Nanobody design against an HNH domain-containing protein from Zhouia amylolytica

Target sequence: MQPNNTNTYGNPWSLETRIAVWQKAKKIEGTNPNFVRLDAYGAVIEWKRFGKNSPNGTGWYIEHIVPISQGGTDSINNLHAVQWIPTESDEIEKVQEITRF

Starting nanobody: EVQLQASGGGFVQPGGSLRLSCAASGYTISDLDMGWFRQAPGKEREFVSAINWKDPSDTYYADSVKGRFTISRDNSKNTVYLQMNSLRAEDTATYYCAPMFGYDYDYDPEEPDYWGQGTQVTVSS

Backbone model:
């Protein structure tokens, strides 16, 4: 089950944490890494769709690598970005080229 | 928890110069497009300048500041700069720095810390 996209205290992620976690995601050659990256599983995520959960979308959330229930913390080392698509309608859209402001 | 701090503002006479600095903490700017914005009292925040993450010579300026302002960055100091020359009364504003994520700098209203506090520039007539 996907998390509520909240830290260990149940609060929204800070901008600092969102940026730091985003910067861990893989850059896509030929694109602007400020707009689009690949999550840990090779799925496309878009910065501005943080917290969006829609079919065929590029929304994303922050996931604890070691779950909270197993003692996982909010340390950046324990966080990564994951594309957020509802399980029943999962589909991954292809990367669009983004090269400038 | 302010992640970007602009500094270097002050009072200056018309024709004078100021250099603004913006240092990031908690994350790096090395793969971020960075921008300067300003807001005068009673006016909307406006774009001033931007600099590309990969090529620091890839810079953009609002028409009102072209030829007078120069944006630069030093990734080793995690800092972006704005050199402001030939200052005019209409440059009076609070100046903000921010990372640029996308073409539209339209931020979610639930992101109140995006802009930080800024630094005041006052050009006395």
């Amino acid at each position: 089950m996907q998390p509520n996209n909240t830290n260990t205290y149940g609060n929204p992620w800070s901008l600092e944490t969102r940026i730091a976690v985003w910067q861990k995601a893989k850059k896509i050659e030929g694109t602007n890494p400020n707009f689009v990256r690949l999550d840990a599983y090779g799925a496309v995520i878009e910065w501005k769709r943080f917290g969006k959960n829609s079919p065929n979308g590029t929304g994303w959330y922050i996931e604890h690598i070691v779950p909270i229930s197993q003692g996982g913390t909010d340390s950046i080392n324990n966080l990564h970005a994951v594309q957020w698509i509802p399980t029943e309608s999962d589909e991954i859209e292809k990367v669009q080229e983004i090269t400038r402001f | 928890e302010v992640q970007l701090q602009a500094s270097g503002g002050g009072f200056v006479q018309p024709g004078g110069s100021l250099r603004l600095s913006c240092a990031a903490s908690g994350y790096t700017i090395s793969d971020l497009d960075m921008g300067w914005f300003r807001q005068a009292p009673g006016k909307e925040r406006e774009f001033v300048s931007a600099i590309n993450w990969k090529d620091p010579s890839d810079t953009y300026y609002a028409d009102s500041v072209k030829g007078r302002f120069t944006i630069s960055r030093d990734n080793s100091k995690n800092t972006v700069y704005l050199q402001m020359n030939s200052l005019r009364a209409e440059d009076t504003a609070t100046y903000y720095c921010a990372p640029m994520f996308g073409y539209d700098y339209d931020y979610d209203p639930e992101e109140p810390d995006y802009w930080g506090q800024g630094t005041q520039v006052t050009v006395s007539s």

The site combines a helical face of the target, including Leu15, Glu16, Arg18, Ile19 and Gln23, with loops bearing Asn32, Asn34, Phe35, Trp47 and Lys48. The nanobody meets it mainly through its CDR1 and CDR3 loops. All structures and effects on binding described here are computed, and none has been tested experimentally.

Numbering is sequential along each chain, without an antibody scheme. Every edit is in the nanobody, and target residues are identified as such. Each trial is compared with the template, the best design up to that point.

Trial 1 changes glycine 26 to alanine in CDR1 and phenylalanine 101 to leucine in CDR3. The variant outperforms the starting design in silico and becomes the template. Alanine's methyl group rests against target Glu16, which glycine only grazed, while leucine keeps the ring's contacts with target Ile19, Asn34 and Trp47. Gly102 gains a backbone-to-backbone hydrogen bond with target Asn34, and Trp53 reaches target Lys27. The smaller leucine may let CDR3 settle closer, though either edit could be responsible.

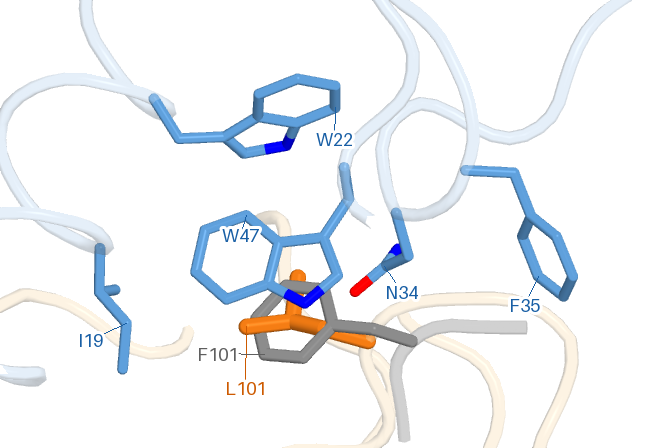
Phenylalanine 101 to leucine near target Ile19, Asn34 and Trp47, with the old side chain gray, the new one orange and target residues blue. Dashes in these pictures mark polar contacts in a single prediction; the text follows the consensus of the predictions, so the two can differ.

Trial 2 changes leucine 32 to arginine in CDR1, with tyrosine 103 to phenylalanine and aspartate 104 to threonine in CDR3. The set is predicted to be severely damaging, and no reliable binding pose emerges. In the template, Leu32 skims target Ile19, Gln23 and Asn34, Tyr103 lies against target Phe35 and Lys48, and Asp104 forms a salt bridge with that lysine. Threonine cannot supply the charge, and arginine may be hard to accommodate at the interface.

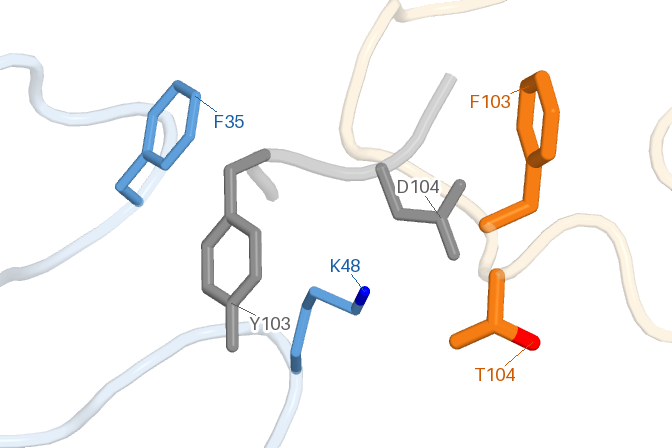
Tyrosine 103 to phenylalanine and aspartate 104 to threonine, overlaid on the template's pose beside target Phe35 and Lys48.

Trial 3 changes tryptophan 53 to tyrosine in CDR2 and glycine 102 to tyrosine in CDR3. It greatly underperforms in silico, leaving the nanobody's placement uncertain. Trp53 had covered target Lys27 and Pro33, and Gly102 had bonded to the backbone of target Asn34. Such a close main-chain approach plausibly leaves little room for a ring at 102.

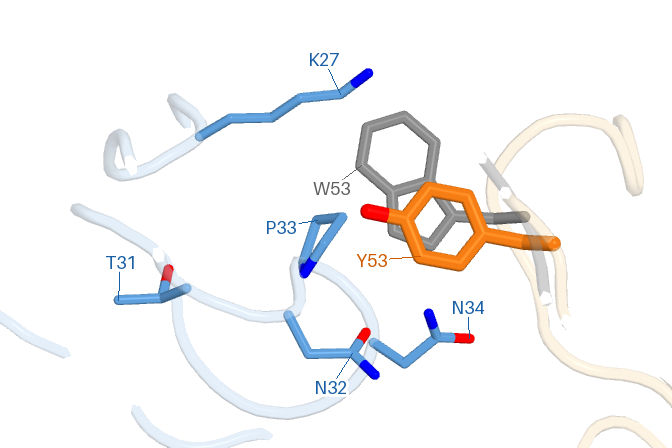
Tryptophan 53 to tyrosine beside target Lys27, Asn32 and Pro33.

Trial 4 changes leucine 32 to glutamine and tyrosine 103 to glutamate. The pair is predicted to destabilize the complex greatly, with no dependable pose to inspect. Both edits replace largely nonpolar side chains with polar ones. Glutamate might in principle pair with target Lys48, but it gives up the aromatic surface that lay against target Phe35.

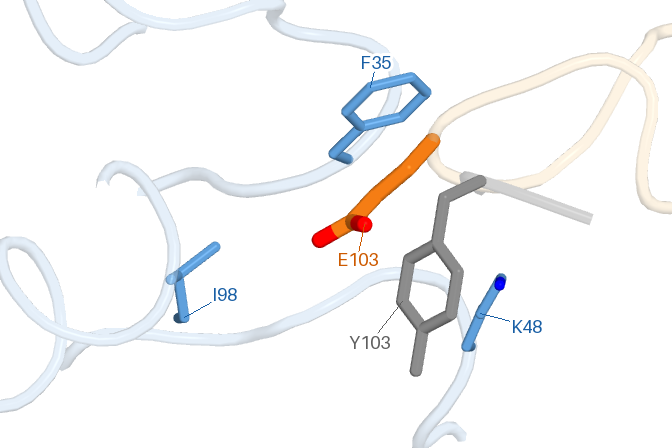
Tyrosine 103 to glutamate near target Phe35 and Lys48.

In trial 5, aspartate 31 to asparagine joins leucine 32 to isoleucine in CDR1. The result is far inferior by the score and has no convincing docked arrangement. Asp31 had hydrogen-bonded to target Gln23 and Asn34, touched target Lys27 and formed a salt bridge with target Arg37. A neutral amide forfeits that salt bridge, while isoleucine's branching near the backbone could disturb the loop.

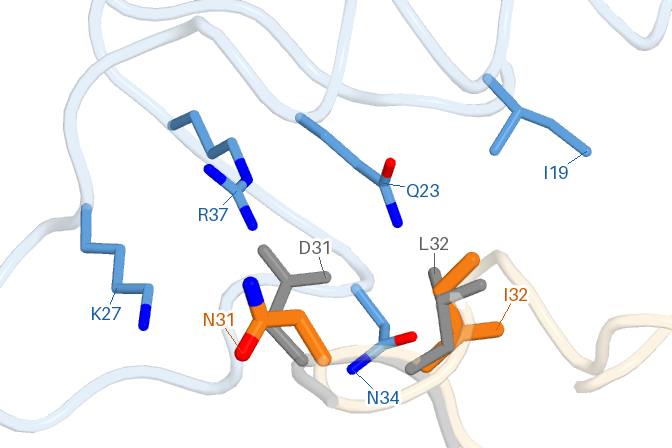
Aspartate 31 to asparagine and leucine 32 to isoleucine among target Ile19, Gln23, Lys27, Asn34 and Arg37.

Trial 6 changes tyrosine 27 to phenylalanine and leucine 32 to threonine, both in CDR1. Binding is predicted to be much weaker, and the pose is unresolved. Phenylalanine retains the ring that met target Ile19, whereas threonine is shorter and more polar than leucine. Leu32 may support the loop's shape more than its light contacts suggest, although it has not been edited alone.

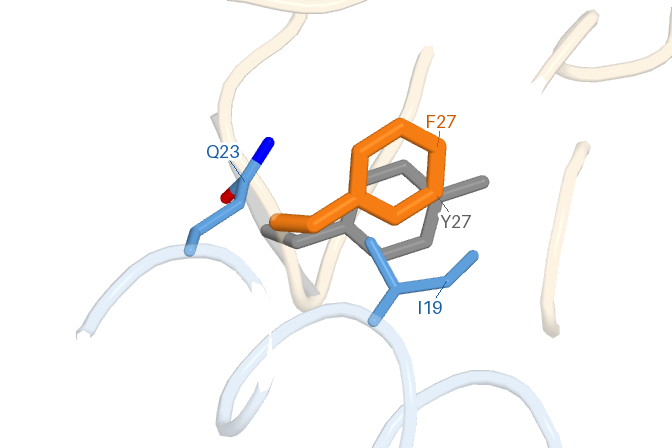
Tyrosine 27 to phenylalanine beside target Ile19 and Gln23.

Trial 7 changes tyrosine 105 to glycine and proline 109 to glycine in CDR3. This variant is predicted to bind more tightly, and both edits enter the template. Neither position touches the target consistently before or after, and Tyr103 loses its packing against target Phe35. The contacts do not explain the gain, which might come from greater freedom in the loop backbone.

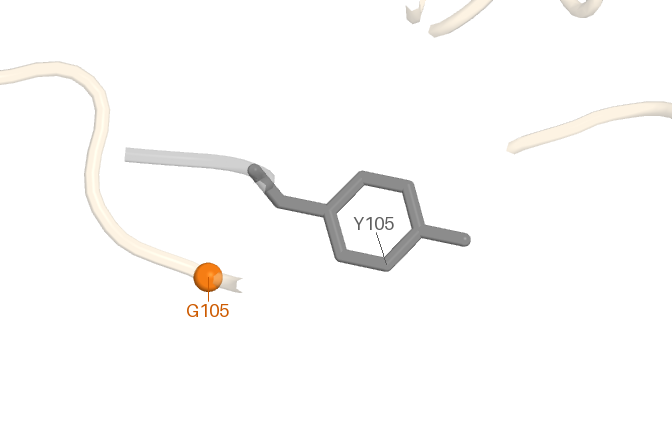
Tyrosine 105 to glycine, with the old binder overlaid on the new pose and no target residue near enough to draw.

Trial 8 changes aspartate 31 to asparagine, aspartate 104 to asparagine and, in CDR3, tyrosine 114 to leucine. It underperforms the template in silico. Asn31 keeps the backbone hydrogen bond to target Asn34 and bonds to target Lys27, but loses its links to target Gln23 and Arg37. Asn104 only brushes target Lys48. Leu114 still meets target Leu15, and Leu32 gains packing against target Gln23. The loss of two salt bridges is the likeliest cost.

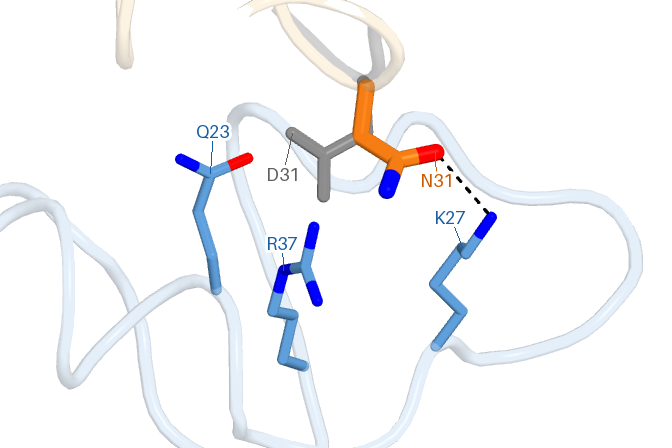
Aspartate 31 to asparagine near target Gln23, Lys27 and Arg37.

Trial 9 changes tyrosine 27 to histidine, proline 99 to isoleucine in CDR3, and glycine 109 back to proline. The combination is far superior by the score and becomes the template. Where tyrosine met only target Ile19, histidine also lies against target Glu16 and Ala20, suggesting that a compact polar ring suits this partly charged helix. An unfavorable approach between the nanobody's Glu1 and target Glu16 disappears. Position 99 still only grazes target Ile19, and 109 stays clear of the target, so any contribution from them is probably conformational. The edits' separate shares are unknown.

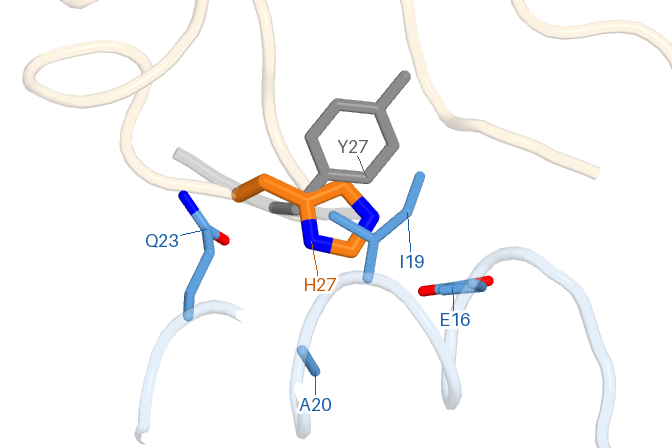
Tyrosine 27 to histidine beside target Glu16, Ile19, Ala20 and Gln23.

Trial 10 changes leucine 101 to valine and tyrosine 103 to tryptophan. The prediction is weaker binding. Valine keeps contact with target Asn34 and Trp47 but no longer reaches target Ile19, so it appears too short to span this largely hydrophobic patch. Tryptophan adds bulk without new packing, merely skimming target Phe35 as tyrosine did.

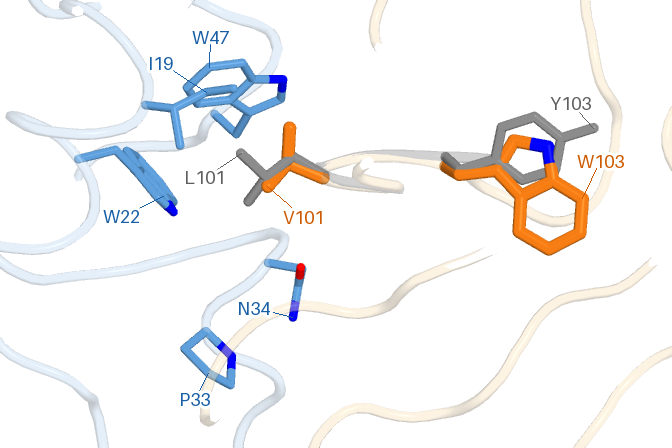
Leucine 101 to valine and tyrosine 103 to tryptophan, with target Ile19, Trp22, Asn34 and Trp47.

Trial 11 changes threonine 28 to leucine in CDR1 and tyrosine 114 to arginine. Together they are predicted to be highly damaging. Tyr114 in this template lies against target Leu15 and Trp47 and hydrogen-bonds to target Arg18 and Trp47. Arginine keeps only the Leu15 contact, and its charge is a poor match for target Arg18. Position 28 loses its backbone hydrogen bond to target Gln23, and His27 loses its packing along the helix. A new backbone hydrogen bond between Glu1 and target Glu16 apparently does not compensate.

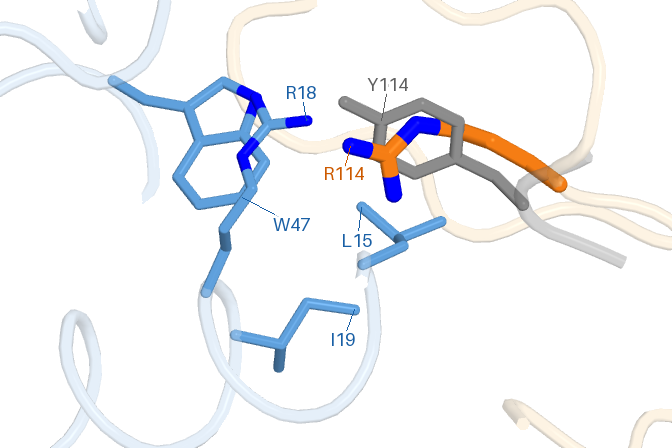
Tyrosine 114 to arginine near target Leu15, Arg18, Ile19 and Trp47.

Trial 12 changes aspartate 33 to tyrosine in CDR1 and glycine 102 to glutamate. The design falls far short of the template in silico and yields no trustworthy pose. Asp33 had hydrogen-bonded to target Asn32 and Asn34, and Gly102 to the backbone of the latter. Larger side chains at both positions probably crowd the target loop they grip.

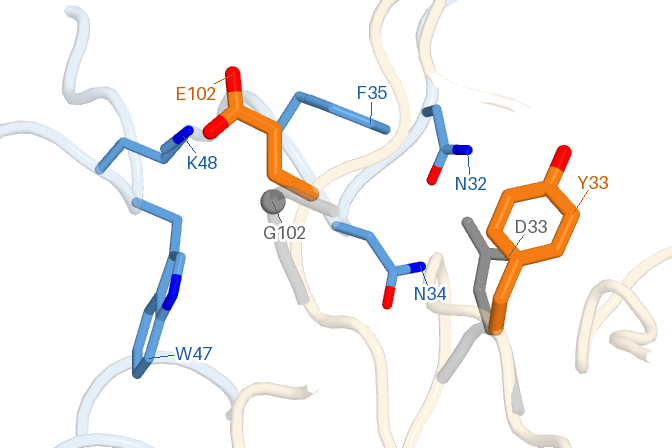
Glycine 102 to glutamate and aspartate 33 to tyrosine, overlaid on the template's pose near target Asn32, Asn34 and Phe35.

Trial 13 changes asparagine 52 to aspartate in CDR2 and tyrosine 103 to phenylalanine. Much weaker binding is predicted. Position 52 still only brushes target Asn32, position 103 does the same with target Phe35, and His27 even gains a hydrogen bond to target Gln23. These contacts leave the loss unexplained.

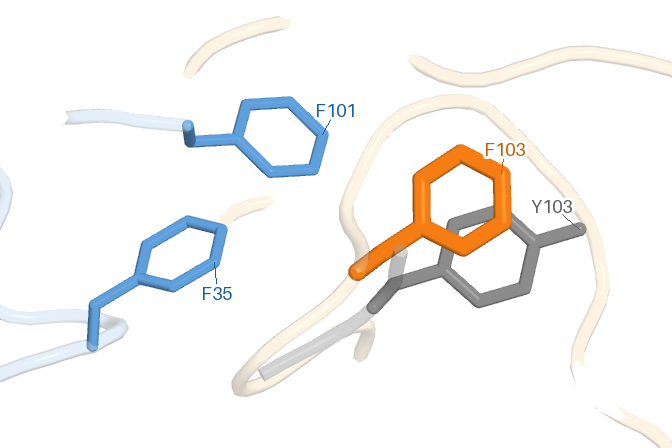
Tyrosine 103 to phenylalanine, with target Phe35 and Phe101.

Trial 14 makes three CDR3 edits: methionine 100 to glutamine, tyrosine 103 to valine and tyrosine 114 to valine. They are predicted to destabilize the complex markedly. Glutamine retains methionine's marginal contact with target Asn34, but neither valine stays in touch with the target. The greater cost probably lies at 114, where packing and hydrogen bonds involving target Leu15, Arg18 and Trp47 all vanish.

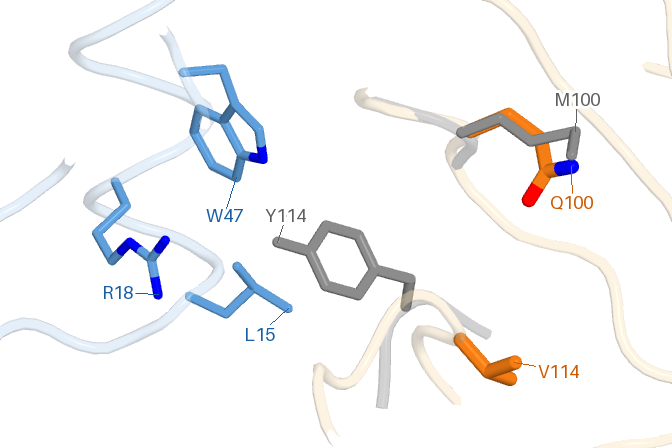
Tyrosine 114 to valine and methionine 100 to glutamine, with target Leu15, Arg18 and Trp47.

Trial 15 changes leucine 32 to glycine, asparagine 52 to serine and glycine 102 to asparagine. By the score it is greatly inferior, and no pose can be assigned reliably. Glycine removes the side chain that rested against target Gln23, while Asn52 had little contact to lose. Asparagine adds bulk where the two backbones meet at target Asn34, again suggesting that position 102 lacks room.

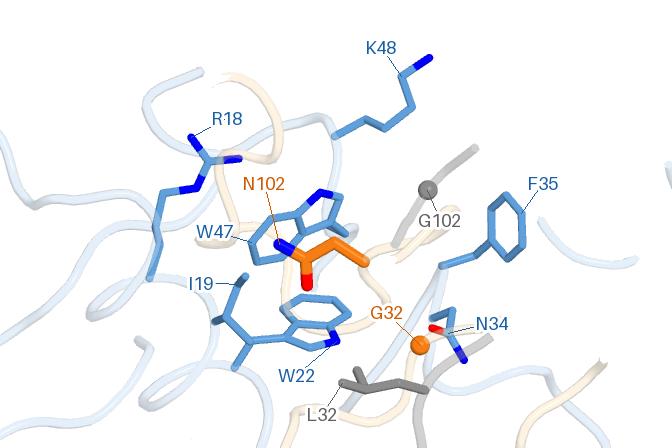
Glycine 102 to asparagine and leucine 32 to glycine, overlaid on the template's pose near target Ile19, Asn34 and Trp47.

Trial 16 changes tyrosine 103 to leucine, aspartate 104 to glutamate and glutamate 111 to aspartate, all in CDR3. The variant underperforms by a wide margin in silico. Leucine makes fuller contact with target Phe35, but the salt bridges from 104 to target Lys48 and from 111 to target Arg18 both break. Both acids keep their charge, so side-chain length appears to matter too.

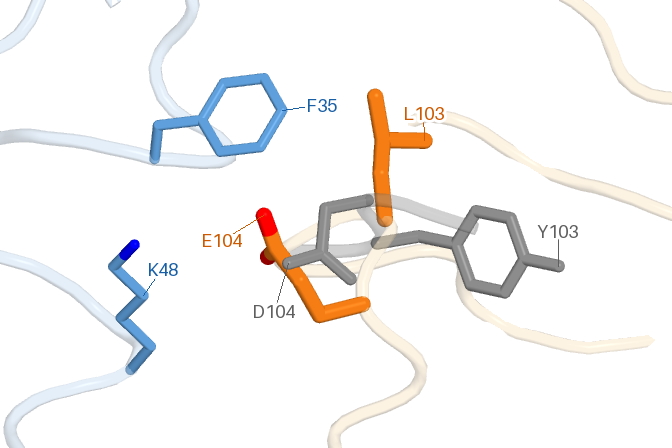
Aspartate 104 to glutamate and tyrosine 103 to leucine beside target Phe35 and Lys48.

Trial 17 changes leucine 32 to phenylalanine and glutamate 111 to leucine. It is predicted to bind far more weakly. Phenylalanine keeps the contact with target Gln23 and adds one with target Ile19, but Leu111 cannot form the salt bridge to target Arg18 and loses touch with the target. That loss may outweigh the extra packing, or the ring may itself strain CDR1.

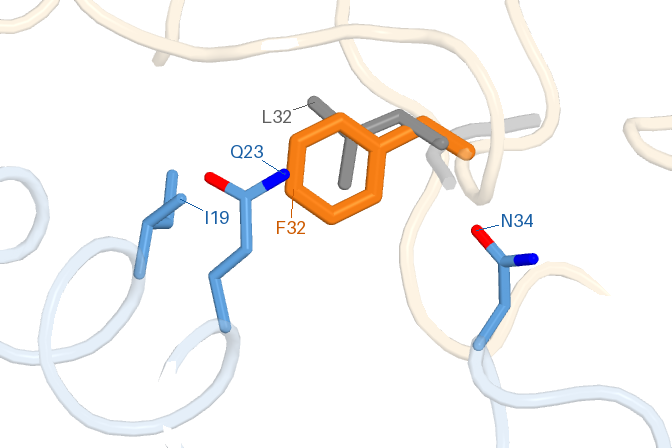
Leucine 32 to phenylalanine near target Ile19, Gln23 and Asn34.

Trial 18 changes aspartate 33 to threonine and, in CDR3, aspartate 113 to tyrosine. The computed effect is strongly damaging. Threonine keeps the backbone hydrogen bond to target Asn34 but loses aspartate's side-chain bonds to target Asn32 and Asn34, along with its packing. Position 113 still only grazes target Leu15. Asp31 gains a salt bridge with target Lys27, and Trp53 touches and bonds to target Asn32, yet these seem unable to replace the carboxylate's network.

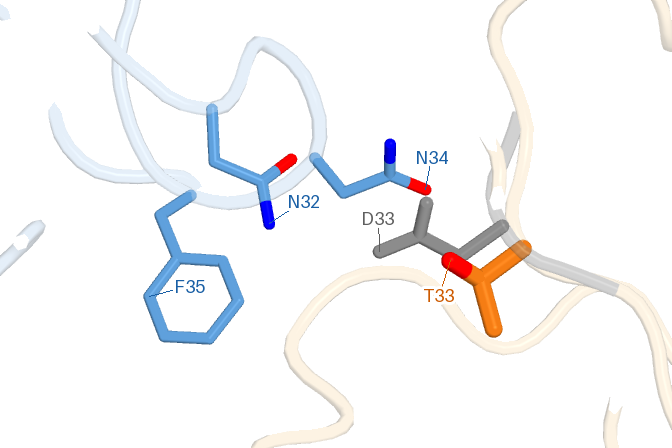
Aspartate 33 to threonine beside target Asn32, Asn34 and Phe35.

The best design overall comes from trial 9. It far outperforms the start in silico, and its interface is modeled with confidence. It carries glycine 26 to alanine, tyrosine 27 to histidine, proline 99 to isoleucine, phenylalanine 101 to leucine and tyrosine 105 to glycine.

Final nanobody: EVQLQASGGGFVQPGGSLRLSCAASAHTISDLDMGWFRQAPGKEREFVSAINWKDPSDTYYADSVKGRFTISRDNSKNTVYLQMNSLRAEDTATYYCAIMLGYDGDYDPEEPDYWGQGTQVTVSS

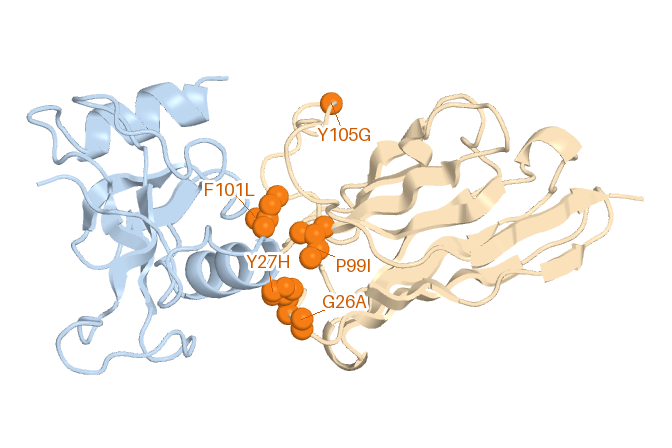
The final complex, with the target pale blue, the binder pale orange and side chains that differ from the start as orange spheres.

Since every trial combines edits, the preferences at single positions remain inferences. Along the target's helix, the predictions favor compact side chains, Ala26 and His27, with the backbone of Thr28 bonded to target Gln23. They favor leucine at 101 to span target Ile19 and Trp47, and tyrosine at 114 for both packing and hydrogen bonding around target Leu15, Arg18 and Trp47. At the target's Asn32 and Asn34 loop, they favor Asp33 and an unobstructed Gly102, with Trp53 against target Pro33.

The predictions also favor three acids of the right length: Asp31 for target Arg37, Asp104 for target Lys48 and Glu111 for target Arg18. They argue against neutralizing these acids, resizing those at 104 and 111, shortening Leu101 or adding a side chain at 102. Leu32 and Tyr103 are also best retained despite their modest contacts, since every variant that replaces either fares worse in silico.